# Nanobody edits against a glutaredoxin family protein

Target, a glutaredoxin family protein: MVNAMASLTLYGRAWCHLCDDMRTALAPLLAEYGAQLEVIDIDADPSLEARYNDWVPVLVHEGVELCHYHLDEARVRAALAGHHATPPR

Starting nanobody, numbered sequentially along the chain: QVQLQESGGGLVQAGGSLRLSCAASAAGFSIDVMGWYRQAPGKERAAAAAADSDGNIRAADSVKGRFTISRDNAKNTVYLQMNSLKPEDTAVYYCAAIVNSYIMALYWGQGTQVTVSS

The predicted pose of the binder on its target:
Amino acid sequence: MVNAMASLTLYGRAWCHLCDDMRTALAPLLAEYGAQLEVIDIDADPSLEARYNDWVPVLVHEGVELCHYHLDEARVRAALAGHHATPPR
Amino acid sequence: QVQLQESGGGLVQAGGSLRLSCAASAAGFSIDVMGWYRQAPGKERAAAAAADSDGNIRAADSVKGRFTISRDNAKNTVYLQMNSLKPEDTAVYYCAAIVNSYIMALYWGQGTQVTVSS
């Protein structure tokens, strides 16, 4: 039995074409697996900016980085394996 | 606020066709993916077909060649043309969408019943 919804976190920023590209590439995967993505702007928090500035976009699942700069579809699919599209109640 | 409104379900004989429509409203947000899921009696809800805003489509192997998804971005509307229908296609069909917001997740319609008689 898997959780009703897997969650990913994207650390990114405004006016970032790589960040936009990663969000666009993720959308079909979110739909396929019934997962959600929280998008966090690192410029809103100096500690996040200090940590991620040179690396955005950074995609994280359960505290573990899956990829940065470009989407690694295989690693995302592996992290989301076992989750299914389920409507929220 | 995201709302999805389905139409076009009904009863059809095997070999027949139906066309489902789903109009979405997502006040101020673009819609990255729109698609159709189905849930047959006693089965888990499963993806049938989806389209992104660039016209890329995906479809489950069980419906390839029989179901065609299309999307009108200007109307935020997705269509599912279902041909060569079989009794095993009997299910509730749900429209779903991924909206480009700070929480990107599936939003669901209410569902429309499709019943295929032999």

All structures and binding effects described here were computed, and none is an experimental finding.

## A105S/L106M

In the binder's CDR3, A105 rested against target Q36 and L106 against target A31. According to the structural model, A105S/L106M greatly decreased binding relative to the starting design. No reliable pose emerged, and this design alone could not separate the two edits.

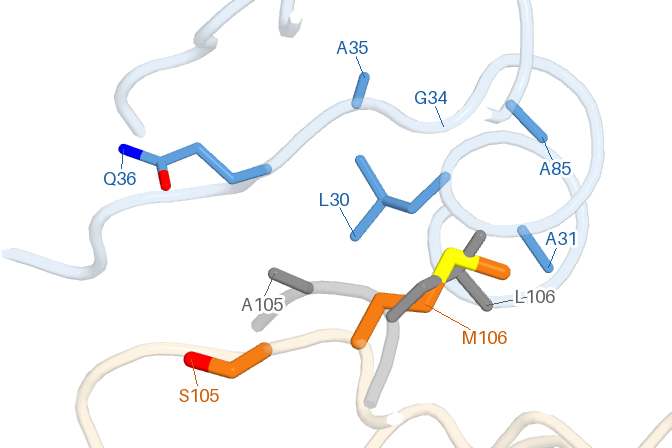
A105S/L106M overlaid on the earlier pose near target A31 and Q36, with old side chains gray, new ones orange and target residues blue. Dashes in these pictures mark polar contacts in a single prediction; the text goes by what most predictions agree on, which may be fewer bonds.

## A105L

The starting design remained the current lead, and its A105, beside target Q36, was changed to leucine. For this variant, predicted affinity declined sharply. The complex was poorly defined, possibly because a branched hydrocarbon fitted badly beside the polar glutamine.

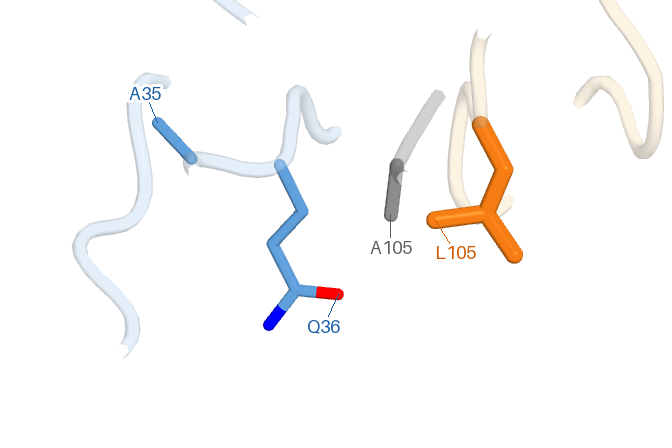
A105L with target A35 and Q36.

## N100D/M104V

In CDR3, N100 hydrogen-bonded to target R23. Binder M104 lay against target R23, L30 and L37 and formed a backbone hydrogen bond with L37. N100D/M104V rendered the binder less sticky in the model. Aspartate could in principle pair with the arginine, but no dependable pose was available to show this.

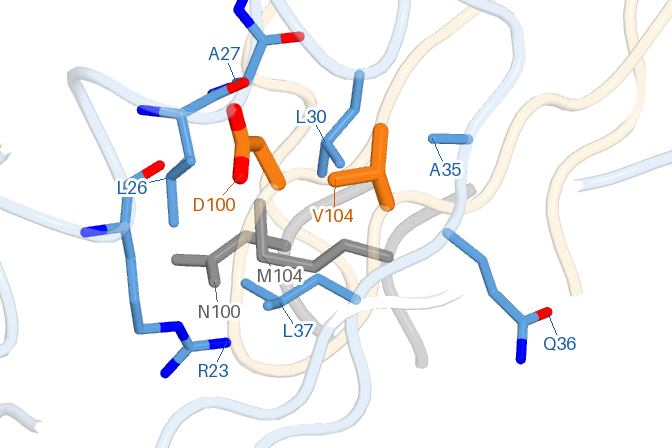
N100D/M104V overlaid on the earlier pose near target R23, L30 and L37.

## M104V

This design changed only the methionine touching target R23, L30 and L37. The model indicated that M104V strongly decreased binding, and the binder's placement became uncertain. Valine was probably too short to span those residues. The drop exceeded that of N100D/M104V, but two uncertain poses gave little basis for crediting aspartate.

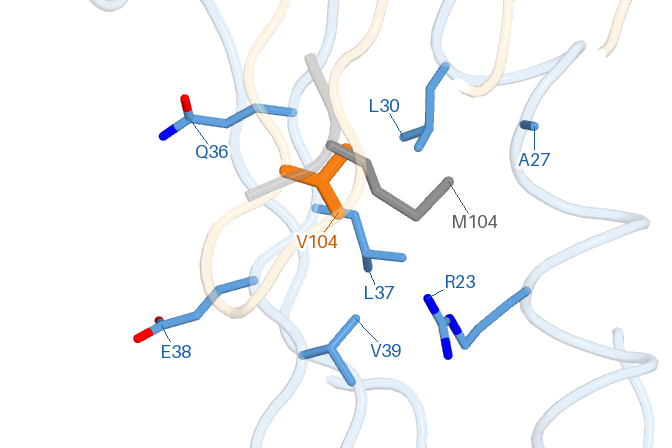
M104V with target R23, L30 and L37.

## Y102P

Y102, in CDR3, shared a backbone hydrogen bond with V39 in a target strand. For the Y102P variant, computed affinity fell steeply, and no credible pose was found. Proline lacks an amide hydrogen and restricts the backbone, so it likely disrupted pairing with the strand.

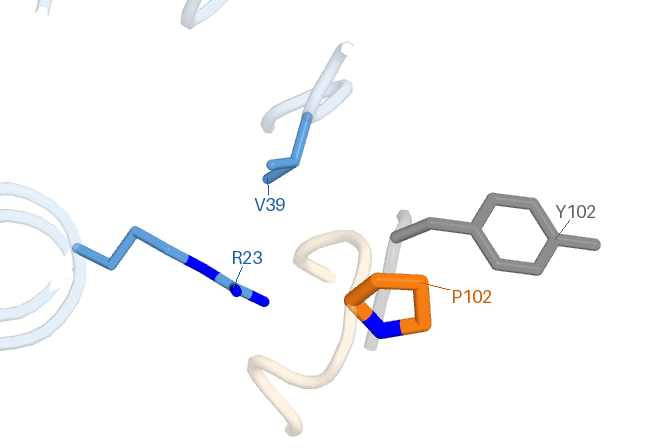
Y102P overlaid on the earlier pose near target R23 and V39.

## N100V

Binder N100, the hydrogen-bond partner of R23 in a target helix, was replaced with valine. The edit made the modelled binder far less sticky and left the pose unresolved. A valine side chain cannot accept a hydrogen bond, which may explain the loss.

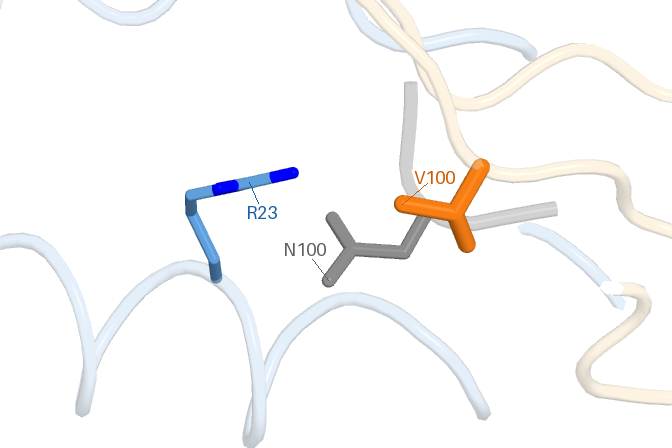
N100V with target R23.

## I98F/M104F

I98, in CDR3, covered A27, L30 and A31 on the target helix, while binder M104 touched target R23, L30 and L37. According to the model, I98F/M104F greatly reduced binding. No trustworthy complex resulted. Two rigid rings may have crowded the area around target L30, although neither edit was tested alone.

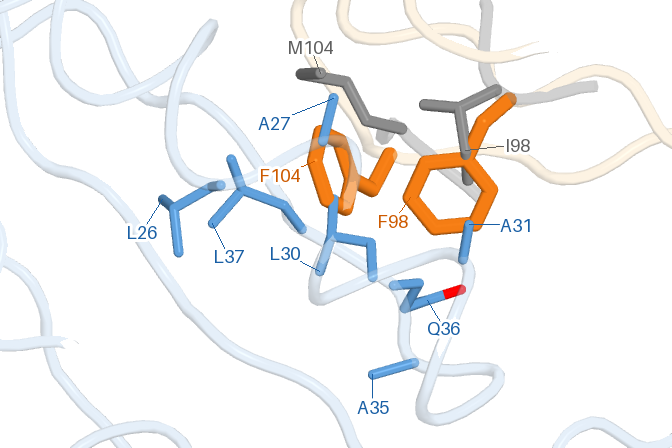
I98F/M104F overlaid on the earlier pose near target A27, L30, A31 and L37.

## R58H/I103V

R58, in CDR2, contacted target P28, and I103, in CDR3, contacted target E38. For R58H/I103V, expected affinity declined sharply. Both replacements were shorter and may have lost reach, but without a settled pose the cause remained unclear.

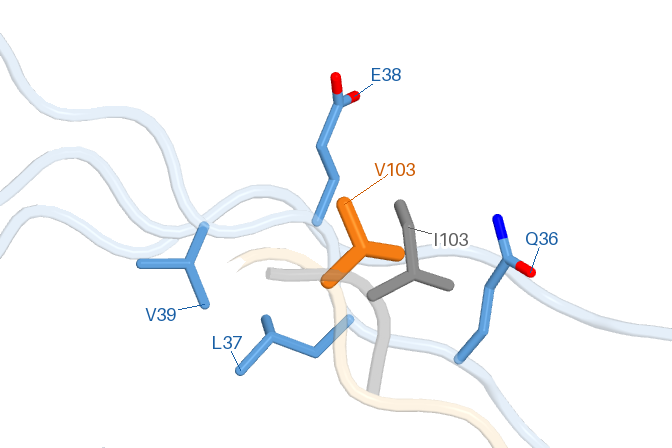
I103V overlaid on the earlier pose near target Q36, L37, E38 and V39.

## Y102V/L106Y

Binder Y102 paired through its backbone with target V39, and binder L106 touched target A31. Y102V/L106Y was predicted to render the binder much less sticky, and its position could not be established. Valine could still form the backbone bond, so tyrosine's bulk at 106 was a plausible but unproven cause.

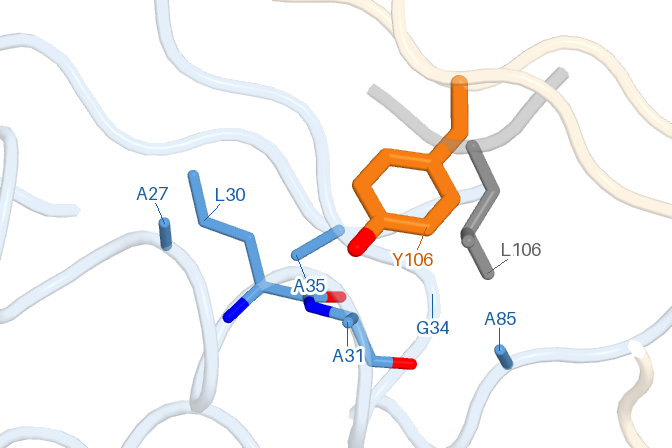
L106Y with target L30, A31 and G34.

## A105R

Binder A105, whose methyl group lay by target Q36, was changed to arginine. According to the structural model, A105R increased binding. R105 kept the Q36 contact and also reached M5 in a target loop. Its long, flexible chain probably added contact area while leaving the charged tip near solvent. This design became the current lead.

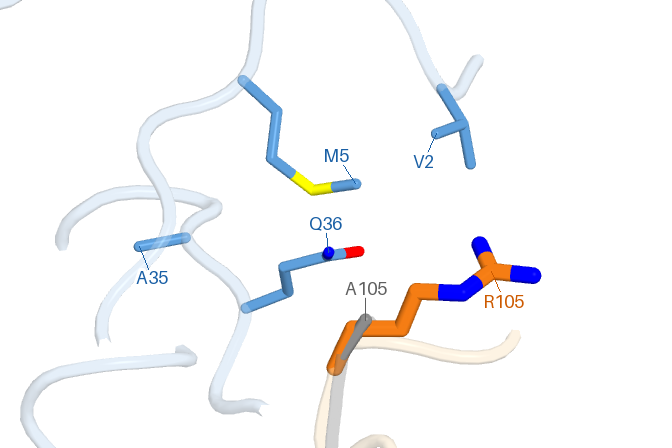
A105R with target M5 and Q36.

## L106F

With R105 carried forward, binder L106, which rested on target A31, was replaced by phenylalanine. For this variant, predicted affinity dropped steeply, and no reliable pose remained. Together with the tyrosine design, this suggested that the site accommodated aromatic rings poorly.

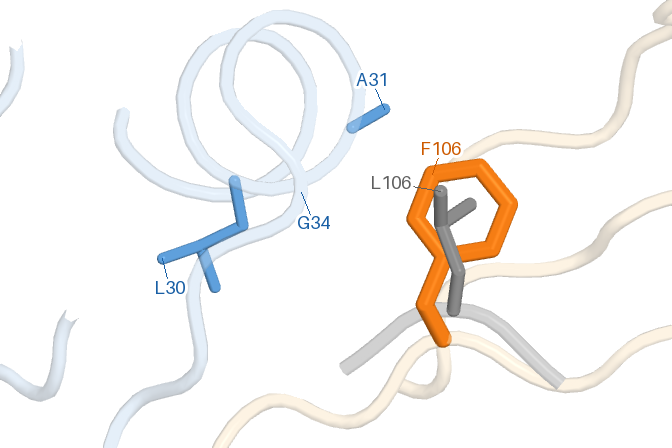
L106F overlaid on the earlier pose near target L30, A31 and G34.

## R105N

Binder R105 touched target M5 and Q36. R105N made the binder far less sticky in the model, with an ill-defined complex. Lost reach was an incomplete explanation, since alanine had supported a pose. Asparagine, like leucine, branches at the gamma carbon, and that shape may have fitted poorly.

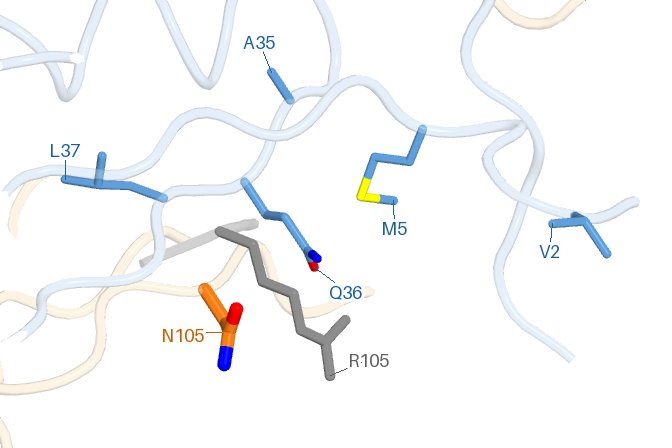
R105N with target M5 and Q36.

## R105S

The same arginine, contacting target M5 and Q36, was changed to serine. The model indicated that R105S decreased binding. S105 still touched Q36, as binder I103 now also did, but the M5 contact was gone, probably because serine was too short. Since serine preserved a pose, L106M became the likelier cause of the large loss with A105S/L106M.

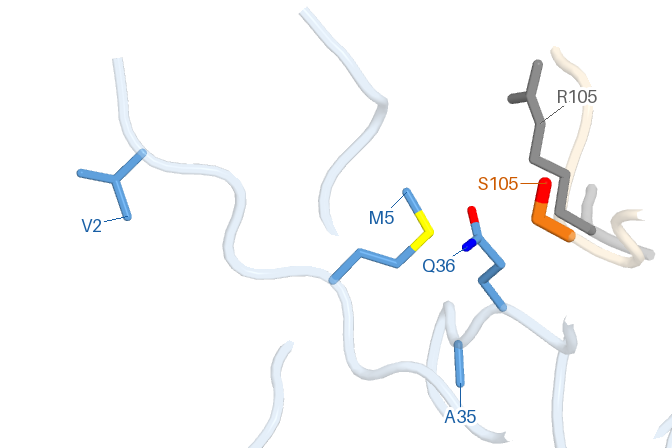
R105S with target M5 and Q36.

## I98E

Binder I98 lay across target A27, L30 and A31. For the I98E variant, computed affinity declined sharply, and the pose was indeterminate. Burying a carboxylate against this nonpolar patch would likely cost hydration without supplying a charged partner.

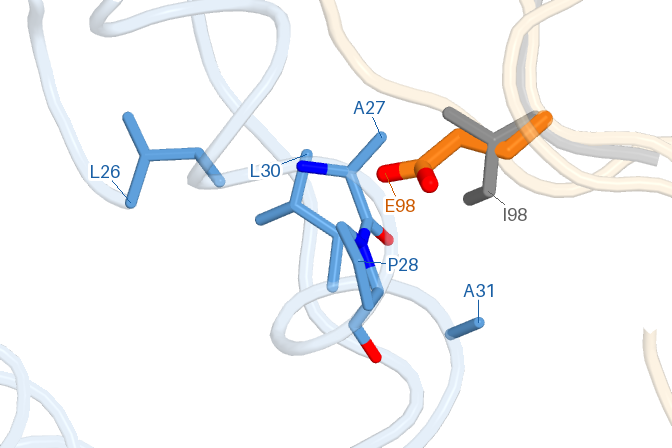
I98E overlaid on the earlier pose near target A27, L30 and A31.

## M104W

Binder M104, touching target R23, L30 and L37, was enlarged to tryptophan. The edit rendered the modelled binder much less sticky and gave no dependable pose. With both smaller and aromatic replacements faring poorly, the site appeared to favor methionine's length and flexibility.

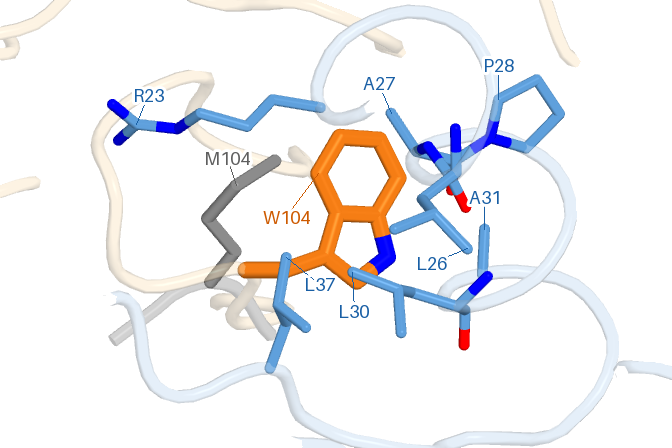
M104W overlaid on the earlier pose near target R23, L30 and L37.

## R58F/M104V

In the current lead, binder R58 formed a salt bridge with target E32 and sat near the like-charged target R77. Binder M104 still contacted target R23, L30 and L37. According to the model, R58F/M104V greatly decreased binding, leaving no credible pose. Phenylalanine could not keep the salt bridge, but M104V alone had already caused a large loss, so the effect of R58F was unresolved.

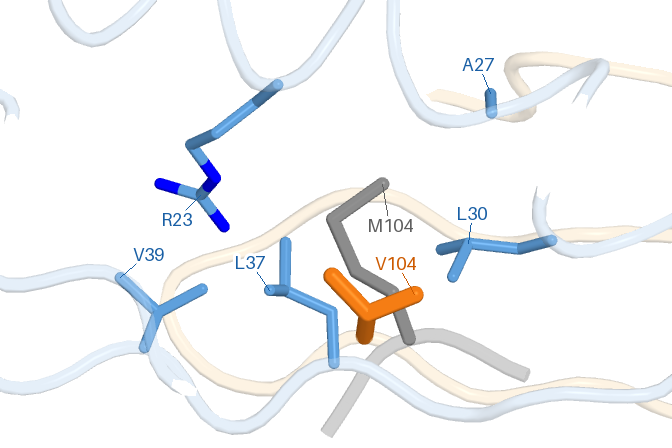
M104V overlaid on the earlier pose near target R23, L30 and L37.

## D32L/Y102E

D32, in CDR1, touched target A27. In the current lead, binder Y102 both rested on target V39 and hydrogen-bonded to its backbone. For D32L/Y102E, predicted affinity improved greatly.

Binder L32 kept the A27 contact, while E102 retained the backbone bond but no longer lay against V39. Leucine may have suited the nonpolar helix face better than aspartate, and glutamate may have complemented the nearby target R23, although no salt bridge was seen. Neither edit was isolated, so the gain belonged to the pair, and both were retained.

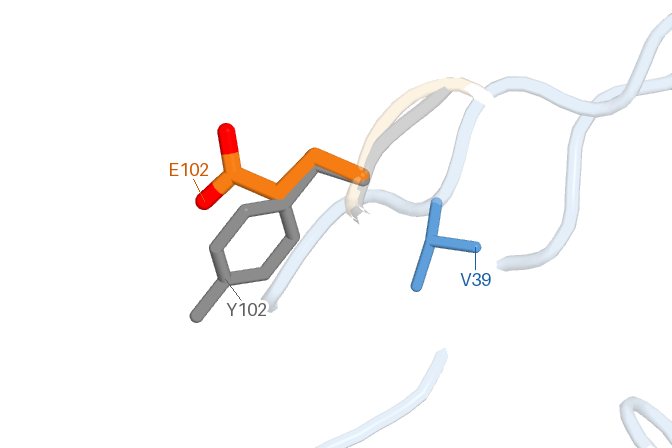
Y102E with target V39.

## Best design and target preferences

The best design carried D32L/Y102E/A105R: QVQLQESGGGLVQAGGSLRLSCAASAAGFSILVMGWYRQAPGKERAAAAAADSDGNIRAADSVKGRFTISRDNAKNTVYLQMNSLKPEDTAVYYCAAIVNSEIMRLYWGQGTQVTVSS

Its predicted binding far exceeded that of the starting design, and its interface was modelled with confidence. The backbone of binder S101 hydrogen-bonded to target R23. Binder R105 touched target Q36 but no longer M5, and binder R58 remained near target R77 without its salt bridge.

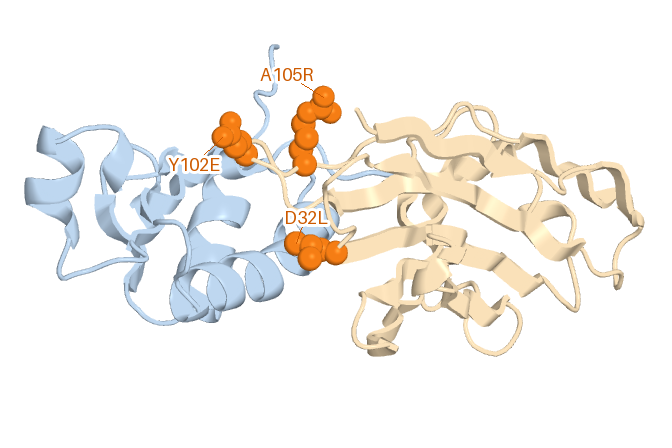
The final complex, with the target pale blue, the binder pale orange and side chains that differ from the start as orange spheres.

The predictions favored a binder that covered the target helix from R23 to A31 and paired with the strand from Q36 to V39. Against the helix, they favored nonpolar, nonaromatic side chains: binder I98, M104 and L106, with V33 and possibly L32 alongside. Target R23 was best served by a hydrogen-bond acceptor at binder position 100, such as asparagine.

Along the strand, the favored designs kept backbone bonds from binder positions 102 and 104 to target V39 and L37, with binder I103 against target E38. Position 102 accepted tyrosine or glutamate, and arginine performed best at 105. The predictions disfavored charge at 98, valine at 100, proline at 102, valine or tryptophan at 104, leucine or asparagine at 105, and aromatic rings at 106.